# Binder design against a DinB family protein from Exiguobacterium sp.

Target (possibly one domain of the full protein): MYRTKQDFITDWETSSRGTLDVLRPVTDEALGQAIVPGHNSLGWIGWHVTTALGYFTNLLGFRLSALKSLTQPNEAATIADQYERYAGEILRAAEQFTDDYLLEEVDVHGTMKPRGAVLRMMMDHQTHHRGQMTVLLRQAGLPVPGVMVPTKEQMTK

Starting binder, a 92-residue minibinder: QLSDEEIEEIIDALSEIFPEEEVAKARKMFESSGGDFDFSAEDIKDMVKLYKNGKTQDAAQLLYDFLNDNEDKLSSDLRSLFGKLMWLIMFQ

Here is the predicted structure of the unmutated complex.
Amino acid sequence: MYRTKQDFITDWETSSRGTLDVLRPVTDEALGQAIVPGHNSLGWIGWHVTTALGYFTNLLGFRLSALKSLTQPNEAATIADQYERYAGEILRAAEQFTDDYLLEEVDVHGTMKPRGAVLRMMMDHQTHHRGQMTVLLRQAGLPVPGVMVPTKEQMTK
Amino acid sequence: QLSDEEIEEIIDALSEIFPEEEVAKARKMFESSGGDFDFSAEDIKDMVKLYKNGKTQDAAQLLYDFLNDNEDKLSSDLRSLFGKLMWLIMFQ
Repeated sequence: MYRTKQDFITDWETSSRGTLDVLRPVTDEALGQAIVPGHNSLGWIGWHVTTALGYFTNLLGFRLSALKSLTQPNEAATIADQYERYAGEILRAAEQFTDDYLLEEVDVHGTMKPRGAVLRMMMDHQTHHRGQMTVLLRQAGLPVPGVMVPTKEQMTK
Repeated sequence: QLSDEEIEEIIDALSEIFPEEEVAKARKMFESSGGDFDFSAEDIKDMVKLYKNGKTQDAAQLLYDFLNDNEDKLSSDLRSLFGKLMWLIMFQ
């Protein structure tokens, strides 16, 4: 759970950069890449991570800029650009957080949770899906960034 | 404006797909807002039909468009609740 704005901001800058680094290598032709037919694709997961920021910020009680449509974009760059925009909006909102604001509880589908806990849920959610995307990037033959640790490619020659 | 009957139609429709606790919150928000809304129950009923027919993306889009079209006509609390419901549908 985040108890101070600075702890959240420090983590968000690192984590959102890592997520963006996984989104940027995705190509339009790879948007359909899935582990097996019928499972969630790179494009779906990328858009899901992006739009889920709207879900979490709504639970927190503030609003991100409106999307033109909830439909997954046809261009991979549009997904990455929208994520970057939303990550920046969250960072700017976080500059106004107070310790009391983070301790105040909000309703998460019938369970009261501090905002700092909901911010942790948001962080964990994108980390989960980011891991799924690195596998799909490898399957598509695309560059896989080192998110938390260097990749084998980055460590070897 | 929504009549008492239209509010009950909306509540009945929401109760078909959402937990009782969320529906109870929606009822309280309609009551505290005095029922002074410039939209019809048909949009909510149409969303519920789409959801129950397995068209979850279409249901989410309909509710998202409703929220955007009525931005100035919804209380902050009601907008937050319908936003929550829309995201629940979208992520099904």

Everything said here about structure and binding was computed from modelled complexes and how favorable their interfaces looked; nothing was measured.

## K84T + W87F

The first candidate changed two residues on binder helix 5. In the starting design, Lys84 packed on target Leu59 and His109, hydrogen-bonded to the backbone of Asp107 and formed a salt bridge with that residue. Trp87 packed on target Thr51, Gly54, Tyr55 and Asn58. K84T + W87F probably impaired binding badly, by prediction, and the starting design remained the incumbent. Neither new side chain could be placed reliably against the target. Threonine has no positive charge to offer Asp107, which may have contributed, but the pair does not show which substitution did the harm.

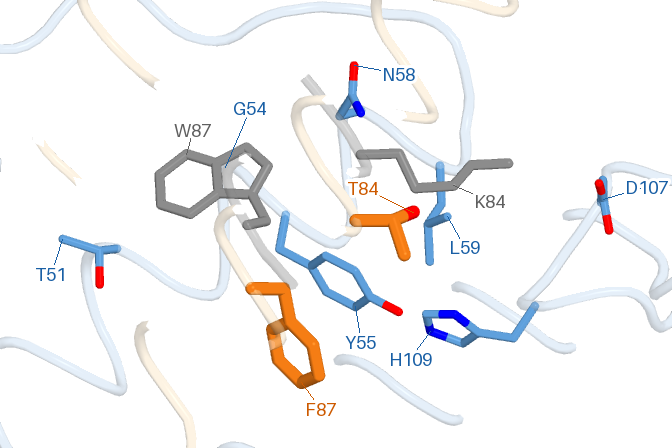
K84T and W87F near target Thr51, Gly54, Tyr55, Asn58, Leu59, Asp107 and His109, with old side chains in gray, new ones in orange and target residues in blue. The close-ups each come from a single predicted structure, whose polar contacts are dashed; the text follows the consensus of the predictions, so the two can differ.

## Q61E + N68L

Both substitutions fell on binder helix 4. Gln61 hydrogen-bonded to target Ser69 and to the backbone of target Leu70, while Asn68 made only marginal contact with target Ala66. Carrying Q61E + N68L, the binder was predicted to bind far worse than the incumbent, which was kept. The model gave no dependable position for Glu61 or Leu68. Replacing a neutral amide with a negative charge may have disturbed the hydrogen bonds at position 61, though N68L could also have played a part.

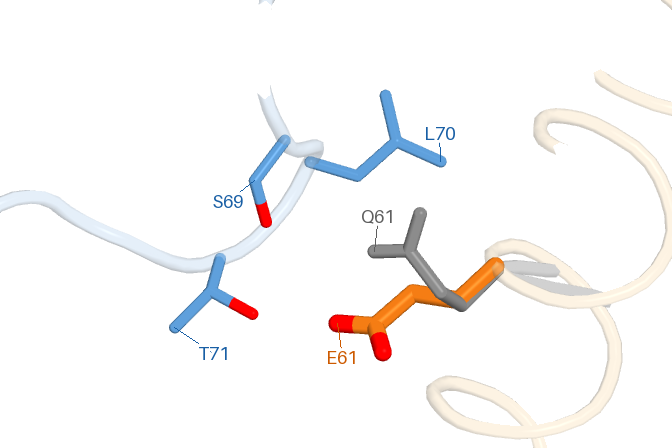
Q61E laid onto the earlier design's pose, with target Ser69, Leu70 and Thr71.

## W87N + F91M

This candidate altered two aromatic residues on helix 5. Trp87 packed on target Thr51, Gly54, Tyr55 and Asn58; Phe91 packed on target His48, Ala52 and Tyr55. Set against the incumbent, the W87N + F91M variant was predicted to be far inferior in binding, so neither substitution was carried forward. The placement of both new side chains was uncertain. Asparagine is smaller and more polar than tryptophan and has no aromatic ring, so it was probably a poor replacement in this packed area.

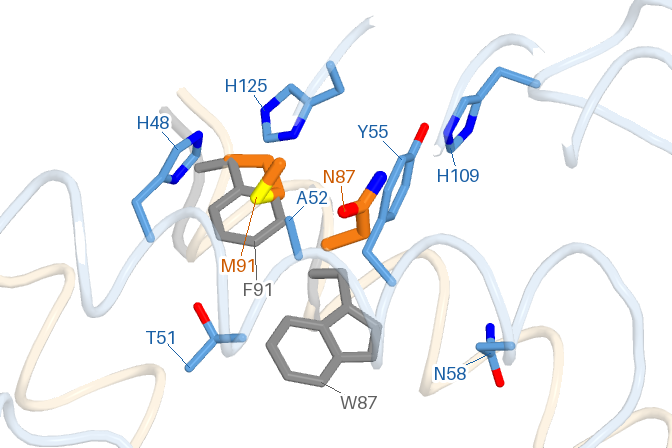
W87N and F91M laid onto the earlier design's pose, with target His48, Thr51, Ala52, Tyr55, Asn58, His109 and His125.

## Q57L + W87N

Here W87N was paired with a helix 4 substitution. Gln57 lay at the edge of the interface, with slight contact to target Leu70 and Thr71, whereas Trp87 had the same broad packing as before. Q57L + W87N likely made a much looser binder than the incumbent, according to the prediction, and the incumbent stood. No trustworthy contacts could be assigned to Leu57 or Asn87. The loss of the aromatic ring at 87 again offers a plausible reason, but the effect of Q57L was not isolated.

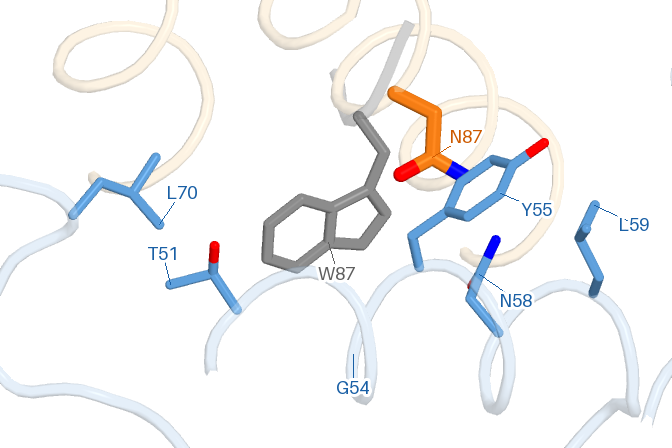
W87N laid onto the earlier design's pose, with target Thr51, Gly54, Tyr55, Asn58, Leu59 and Leu70.

## Y64M + F91V

Tyr64, on helix 4, packed on target Leu67 and Leu70 and hydrogen-bonded to the backbone of Leu67. Phe91, on helix 5, packed on target His48, Ala52 and Tyr55. Once Y64M + F91V was adopted, the binder was predicted to hold the target much more loosely, and the incumbent was retained. The modelled positions of Met64 and Val91 were not reliable. Methionine is nonpolar and has no hydroxyl group, so it could not replace the tyrosine side chain's hydrogen bond; that may explain part of the loss.

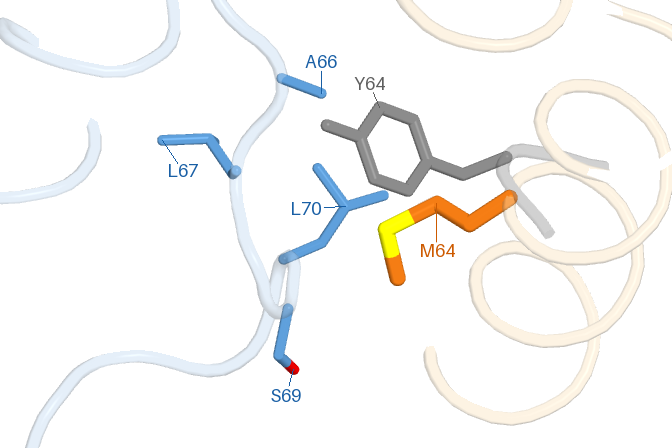
Y64M laid onto the earlier design's pose, with target Ala66, Leu67, Ser69 and Leu70.

## Q57H + E71S

Both positions were on helix 4. Gln57 made slight contact with target Leu70 and Thr71, and Glu71 formed a salt bridge with target Arg63. The predicted grip of the Q57H + E71S variant was much looser than before, leaving the incumbent unchanged. Neither His57 nor Ser71 settled into a confident arrangement. Serine is uncharged and could not preserve the salt bridge with Arg63, a possible contributor, although Q57H was changed at the same time.

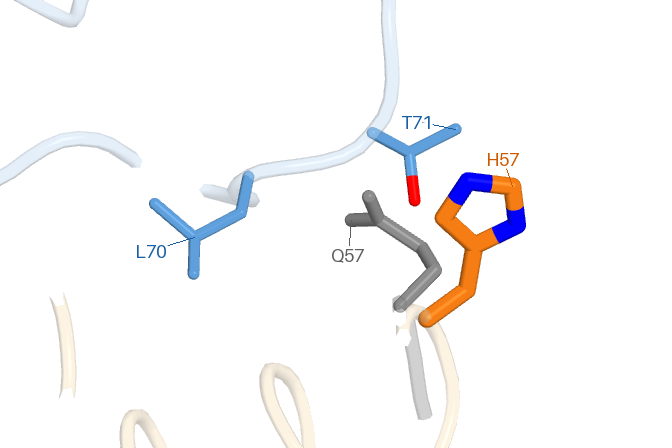
Q57H laid onto the earlier design's pose, with target Leu70 and Thr71.

## E22D + G83L

Glu22, on helix 2, sat close to target Asp107, placing two negative charges near each other. Gly83, on helix 5, had only a glancing contact with target Asn58. E22D + G83L probably impaired binding, by a plain margin in the prediction, and the incumbent was kept. The contacts of Asp22 and Leu83 could not be read with confidence. Aspartate kept the negative charge near Asp107, and the available contacts do not explain the result.

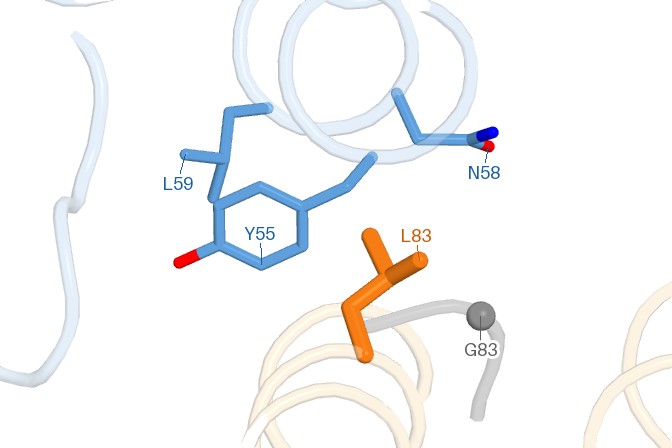
G83L with target Tyr55, Asn58 and Leu59.

## Y64F + R79Q

Tyr64 still supplied packing on target Leu67 and Leu70 and a hydrogen bond to the backbone of Leu67. Arg79, on helix 5, made little contact with target Asn58. Carrying Y64F + R79Q, the binder was predicted to bind far worse than the incumbent, and both substitutions were dropped. The new side chains had no well-defined modelled contacts. Phenylalanine keeps an aromatic ring but lacks tyrosine's hydroxyl, so the lost hydrogen bond may have mattered, with R79Q as an unresolved second factor.

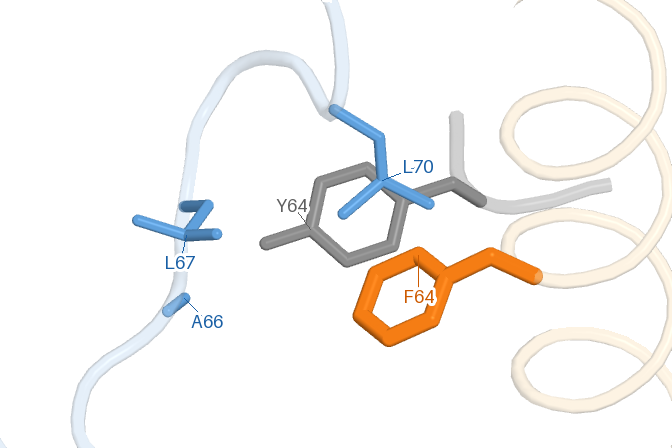
Y64F with target Ala66, Leu67 and Leu70.

## V48H + W87F

Val48, on helix 3, had no steady contact with the target. Trp87, on helix 5, packed on target Thr51, Gly54, Tyr55 and Asn58. Set against the incumbent, the V48H + W87F variant was predicted to be superior in binding, so both substitutions were carried forward in the new incumbent. Phe87 packed on Gly54 and Tyr55, while His48 still had no steady target contact. Elsewhere, Glu22 gained a hydrogen bond to target His109, but Lys84 lost its salt bridge with Asp107. Phenylalanine may have suited position 87 because it is smaller than tryptophan yet still aromatic; the contribution of V48H remains unknown.

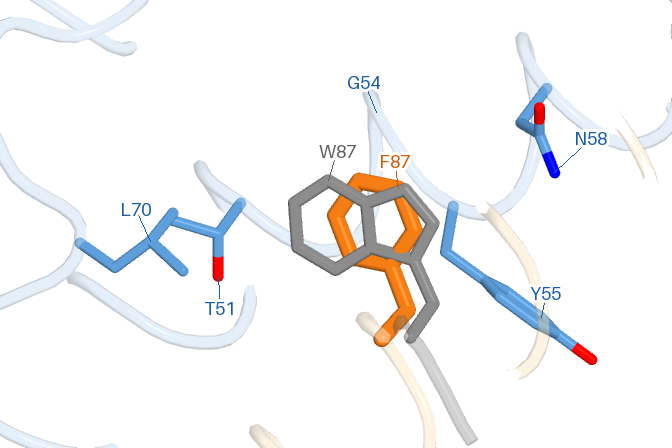
W87F with target Thr51, Gly54, Tyr55, Asn58 and Leu70.

## E21K + G83F

In this incumbent, Glu21 on helix 2 had no steady target contact, and Gly83 on helix 5 only brushed target Asn58. E21K + G83F likely made the binder tighter than the incumbent, in the model's estimate, and both substitutions joined V48H and W87F in the new incumbent. Lys21 packed on target Gly110 and Phe83 on target Arg63. Met86 also gained packing on Leu70, and Glu22 no longer lay close to the like charge of Asp107. The larger side chain at 83 may have helped by adding a contact surface that glycine lacked, but the gain belongs to the pair.

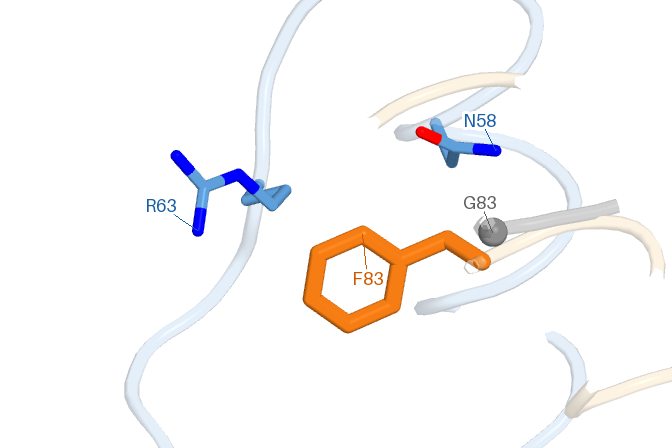
G83F with target Asn58 and Arg63.

## K84T + L88F

Both residues were on helix 5. Lys84 now packed on target Leu59 and His109, without its earlier salt bridge, and Leu88 packed on target Tyr55 and His109. Once K84T + L88F was adopted, the binder was predicted to hold the target more loosely, a plain loss, and the incumbent stayed in place. Thr84 hydrogen-bonded to Asn58, while Phe88 kept its packing on His109 but not on Tyr55. Glu22 also lost its packing on His109. Threonine's shorter side chain may have given up useful packing at 84, though L88F was not tested separately.

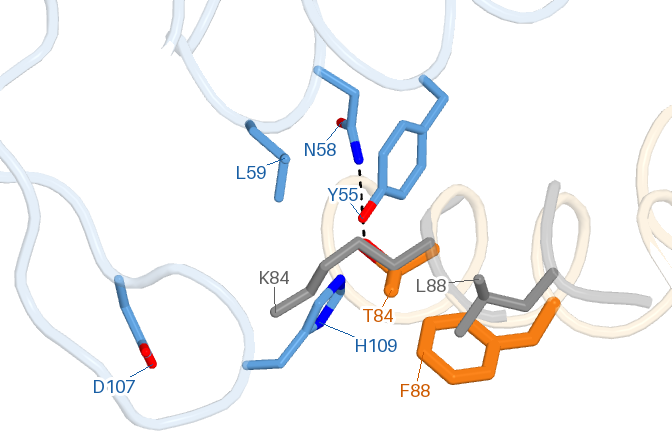
K84T and L88F with target Tyr55, Asn58, Leu59, Asp107 and His109.

## Y64Q + R79H

Tyr64 packed on target Leu67 and Leu70 and hydrogen-bonded to the Leu67 backbone. Arg79 sat close to the like charge of target Arg63. The predicted grip of the Y64Q + R79H variant was much looser than before, so the incumbent was retained. Gln64 packed only on Leu70. His79 packed on and hydrogen-bonded to Arg63, and Ser80 gained a hydrogen bond to Asn58. Phe83 moved its packing from Arg63 to Gly54, Phe87 gained packing on Ala52, and Lys84 lost its packing on Leu59 and His109. The loss of tyrosine's aromatic ring may have outweighed the new contacts.

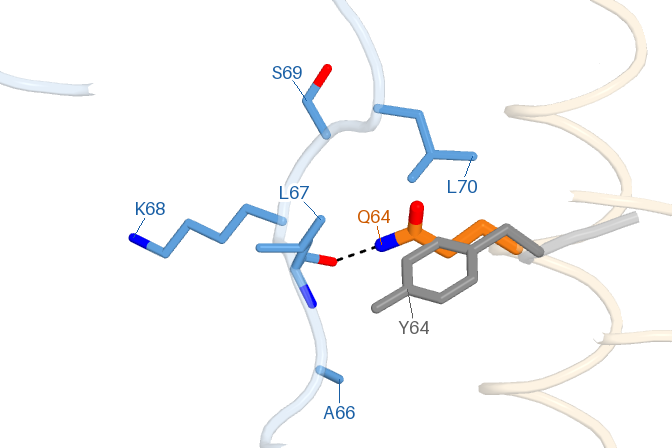
Y64Q with target Ala66, Leu67, Lys68, Ser69 and Leu70.

## A60V + E71D

These helix 4 residues made little contact in the incumbent: Ala60 lay near target Leu70, and Glu71 near target Arg63. A60V + E71D probably impaired binding badly, by prediction, and was not carried forward. Val60 still had only slight contact with Leu70, while Asp71 formed a salt bridge with Arg63. The added salt bridge did not bring a better predicted result, and the contacts give no clear reason for the loss.

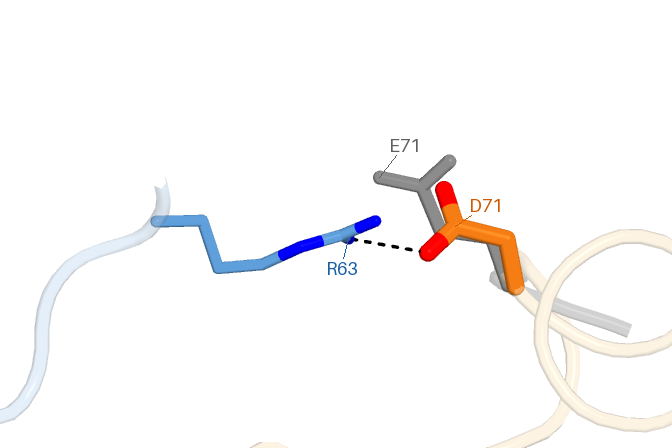
E71D with target Arg63.

## K25A + F91E

Lys25, on helix 2, formed a salt bridge with target Asp107. Phe91, on helix 5, packed on target His48, Ala52 and Tyr55. Carrying K25A + F91E, the binder was predicted to bind far worse than the incumbent, which remained in use. No stable picture emerged for either new side chain. Glutamate introduced a charge where an aromatic residue had packed, a likely mismatch, but losing Lys25's positive charge may also have contributed.

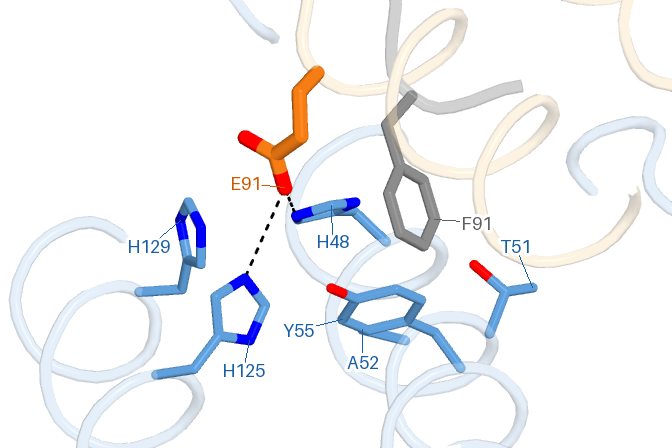
F91E with target His48, Thr51, Ala52, Tyr55, His125 and His129.

## E22D + E71P

Glu22 now packed on and hydrogen-bonded to target His109, while Glu71 had slight contact with target Arg63. Set against the incumbent, the E22D + E71P variant was predicted to be far inferior in binding, and neither substitution was kept. Asp22 had only marginal contact with His109; Pro71 remained in slight contact with Arg63. Aspartate's shorter side chain may have cost the interaction with His109, but the effect of proline on helix 4 was not separated from it.

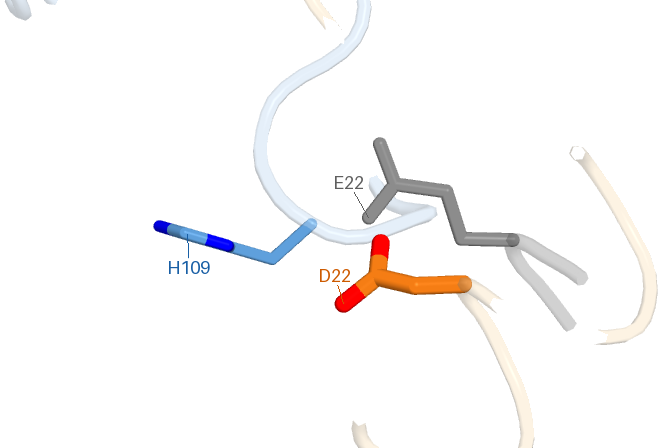
E22D with target His109.

## K21L + A60L

Lys21, on helix 2, packed on target Gly110. Ala60, on helix 4, touched target Leu70 only lightly. K21L + A60L likely made a much looser binder than the incumbent, according to the prediction, so Lys21 and Ala60 were retained. The new leucines had no dependable modelled contacts. Leucine is larger than alanine and may have been too bulky at 60, but this candidate also removed the positive charge at 21.

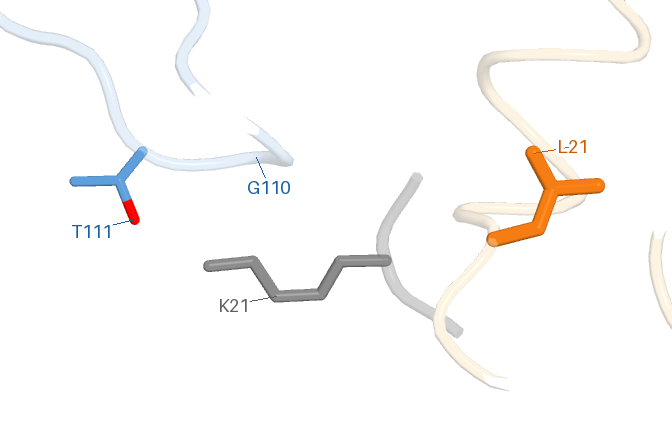
K21L laid onto the earlier design's pose, with target Gly110 and Thr111.

## M90L + F91E

These neighboring helix 5 residues both faced the target. Met90 packed on Thr51 and Leu70, and Phe91 on His48, Ala52 and Tyr55. Once M90L + F91E was adopted, the binder was predicted to hold the target much more loosely, and the incumbent was unchanged. Neither Leu90 nor Glu91 had a reliable modelled placement. A charged, nonaromatic side chain at 91 was again a plausible source of the loss, while the effect of M90L stayed unresolved.

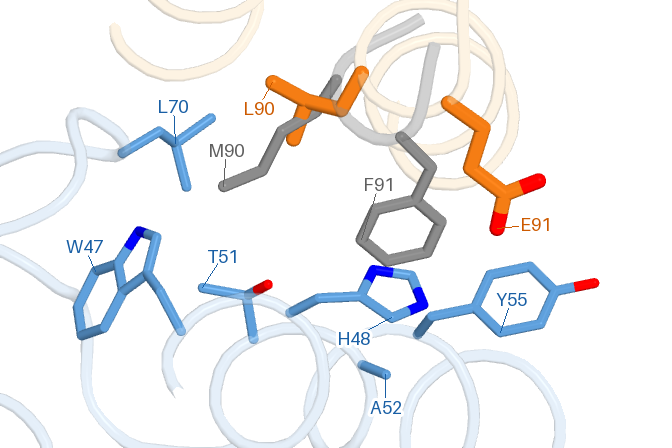
F91E and M90L with target Trp47, His48, Thr51, Ala52, Tyr55 and Leu70.

## E22R + K84L

Glu22 packed on and hydrogen-bonded to target His109; Lys84 packed on target Leu59 and His109. The predicted grip of the E22R + K84L variant was much looser than before, and the incumbent was kept. Arg22 still packed on His109 but lost the hydrogen bond, while Leu84 packed on Tyr55 and His109. Gln61 gained packing on Ser69, and Glu71 on Arg63. Phe83 exchanged packing on Arg63 for Gly54; Phe87 lost Gly54, and Phe91 lost Ala52. The lost hydrogen bond at 22 may have contributed, although the wider changes prevent a clear assignment.

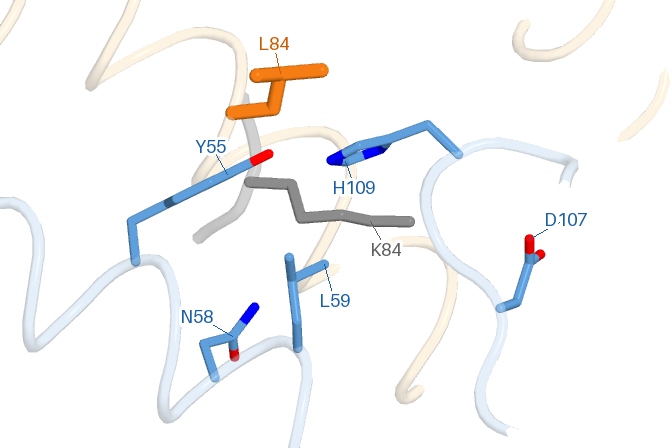
K84L with target Tyr55, Asn58, Leu59, Asp107 and His109.

## Final design

The best design combined V48H, W87F, E21K and G83F. It was predicted to bind far better than the starting design, with a confidently modelled interface.

Final binder: QLSDEEIEEIIDALSEIFPEKEVAKARKMFESSGGDFDFSAEDIKDMHKLYKNGKTQDAAQLLYDFLNDNEDKLSSDLRSLFFKLMFLIMFQ

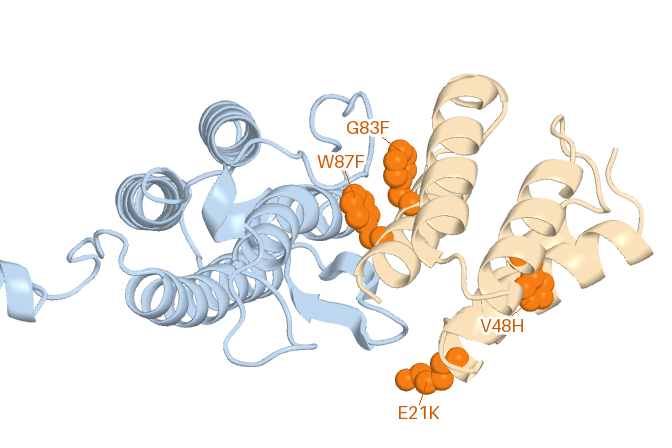
The whole final complex, with the target in pale blue, the binder in pale orange and side chains that differ from the start shown as orange spheres.

## What this target wants from a binder

The predictions favored an aromatic strip on helix 5. Phe87 packed on target Gly54 and Tyr55, and Phe91 on His48, Ala52 and Tyr55. Asparagine at 87 accompanied large losses twice, as did methionine, valine or glutamate at 91. Phenylalanine at 87 appeared in both a losing and a winning pair, so its benefit may depend on its surroundings. Phe83 added packing on Arg63, whereas leucine there appeared in a losing pair.

On helix 4, Tyr64 was the best-supported choice: its ring packed on target Leu67 and Leu70, and its side chain hydrogen-bonded to the Leu67 backbone. Methionine, phenylalanine and glutamine all accompanied large losses. Gln61 was worth keeping for its hydrogen bonds to Ser69 and the Leu70 backbone, and small Ala60 was favored over the larger valine and leucine.

Around target Asp107, His109 and Gly110, the predictions favored Lys21, Glu22, Lys25 and Lys84. Lys25 offered a positive charge to Asp107, Glu22 reached His109, and Lys84 supplied packing on Leu59 and His109. Aspartate or arginine at 22, and threonine or leucine at 84, appeared only in losing pairs.

The main things to avoid were small polar or charged replacements in the aromatic strip and loss of Tyr64. A new contact alone was a weak guide: the Asp71 salt bridge came with a large predicted loss. Because every candidate paired two substitutions, these remain preferences, not isolated effects, and His48 in particular has no contact to explain any benefit.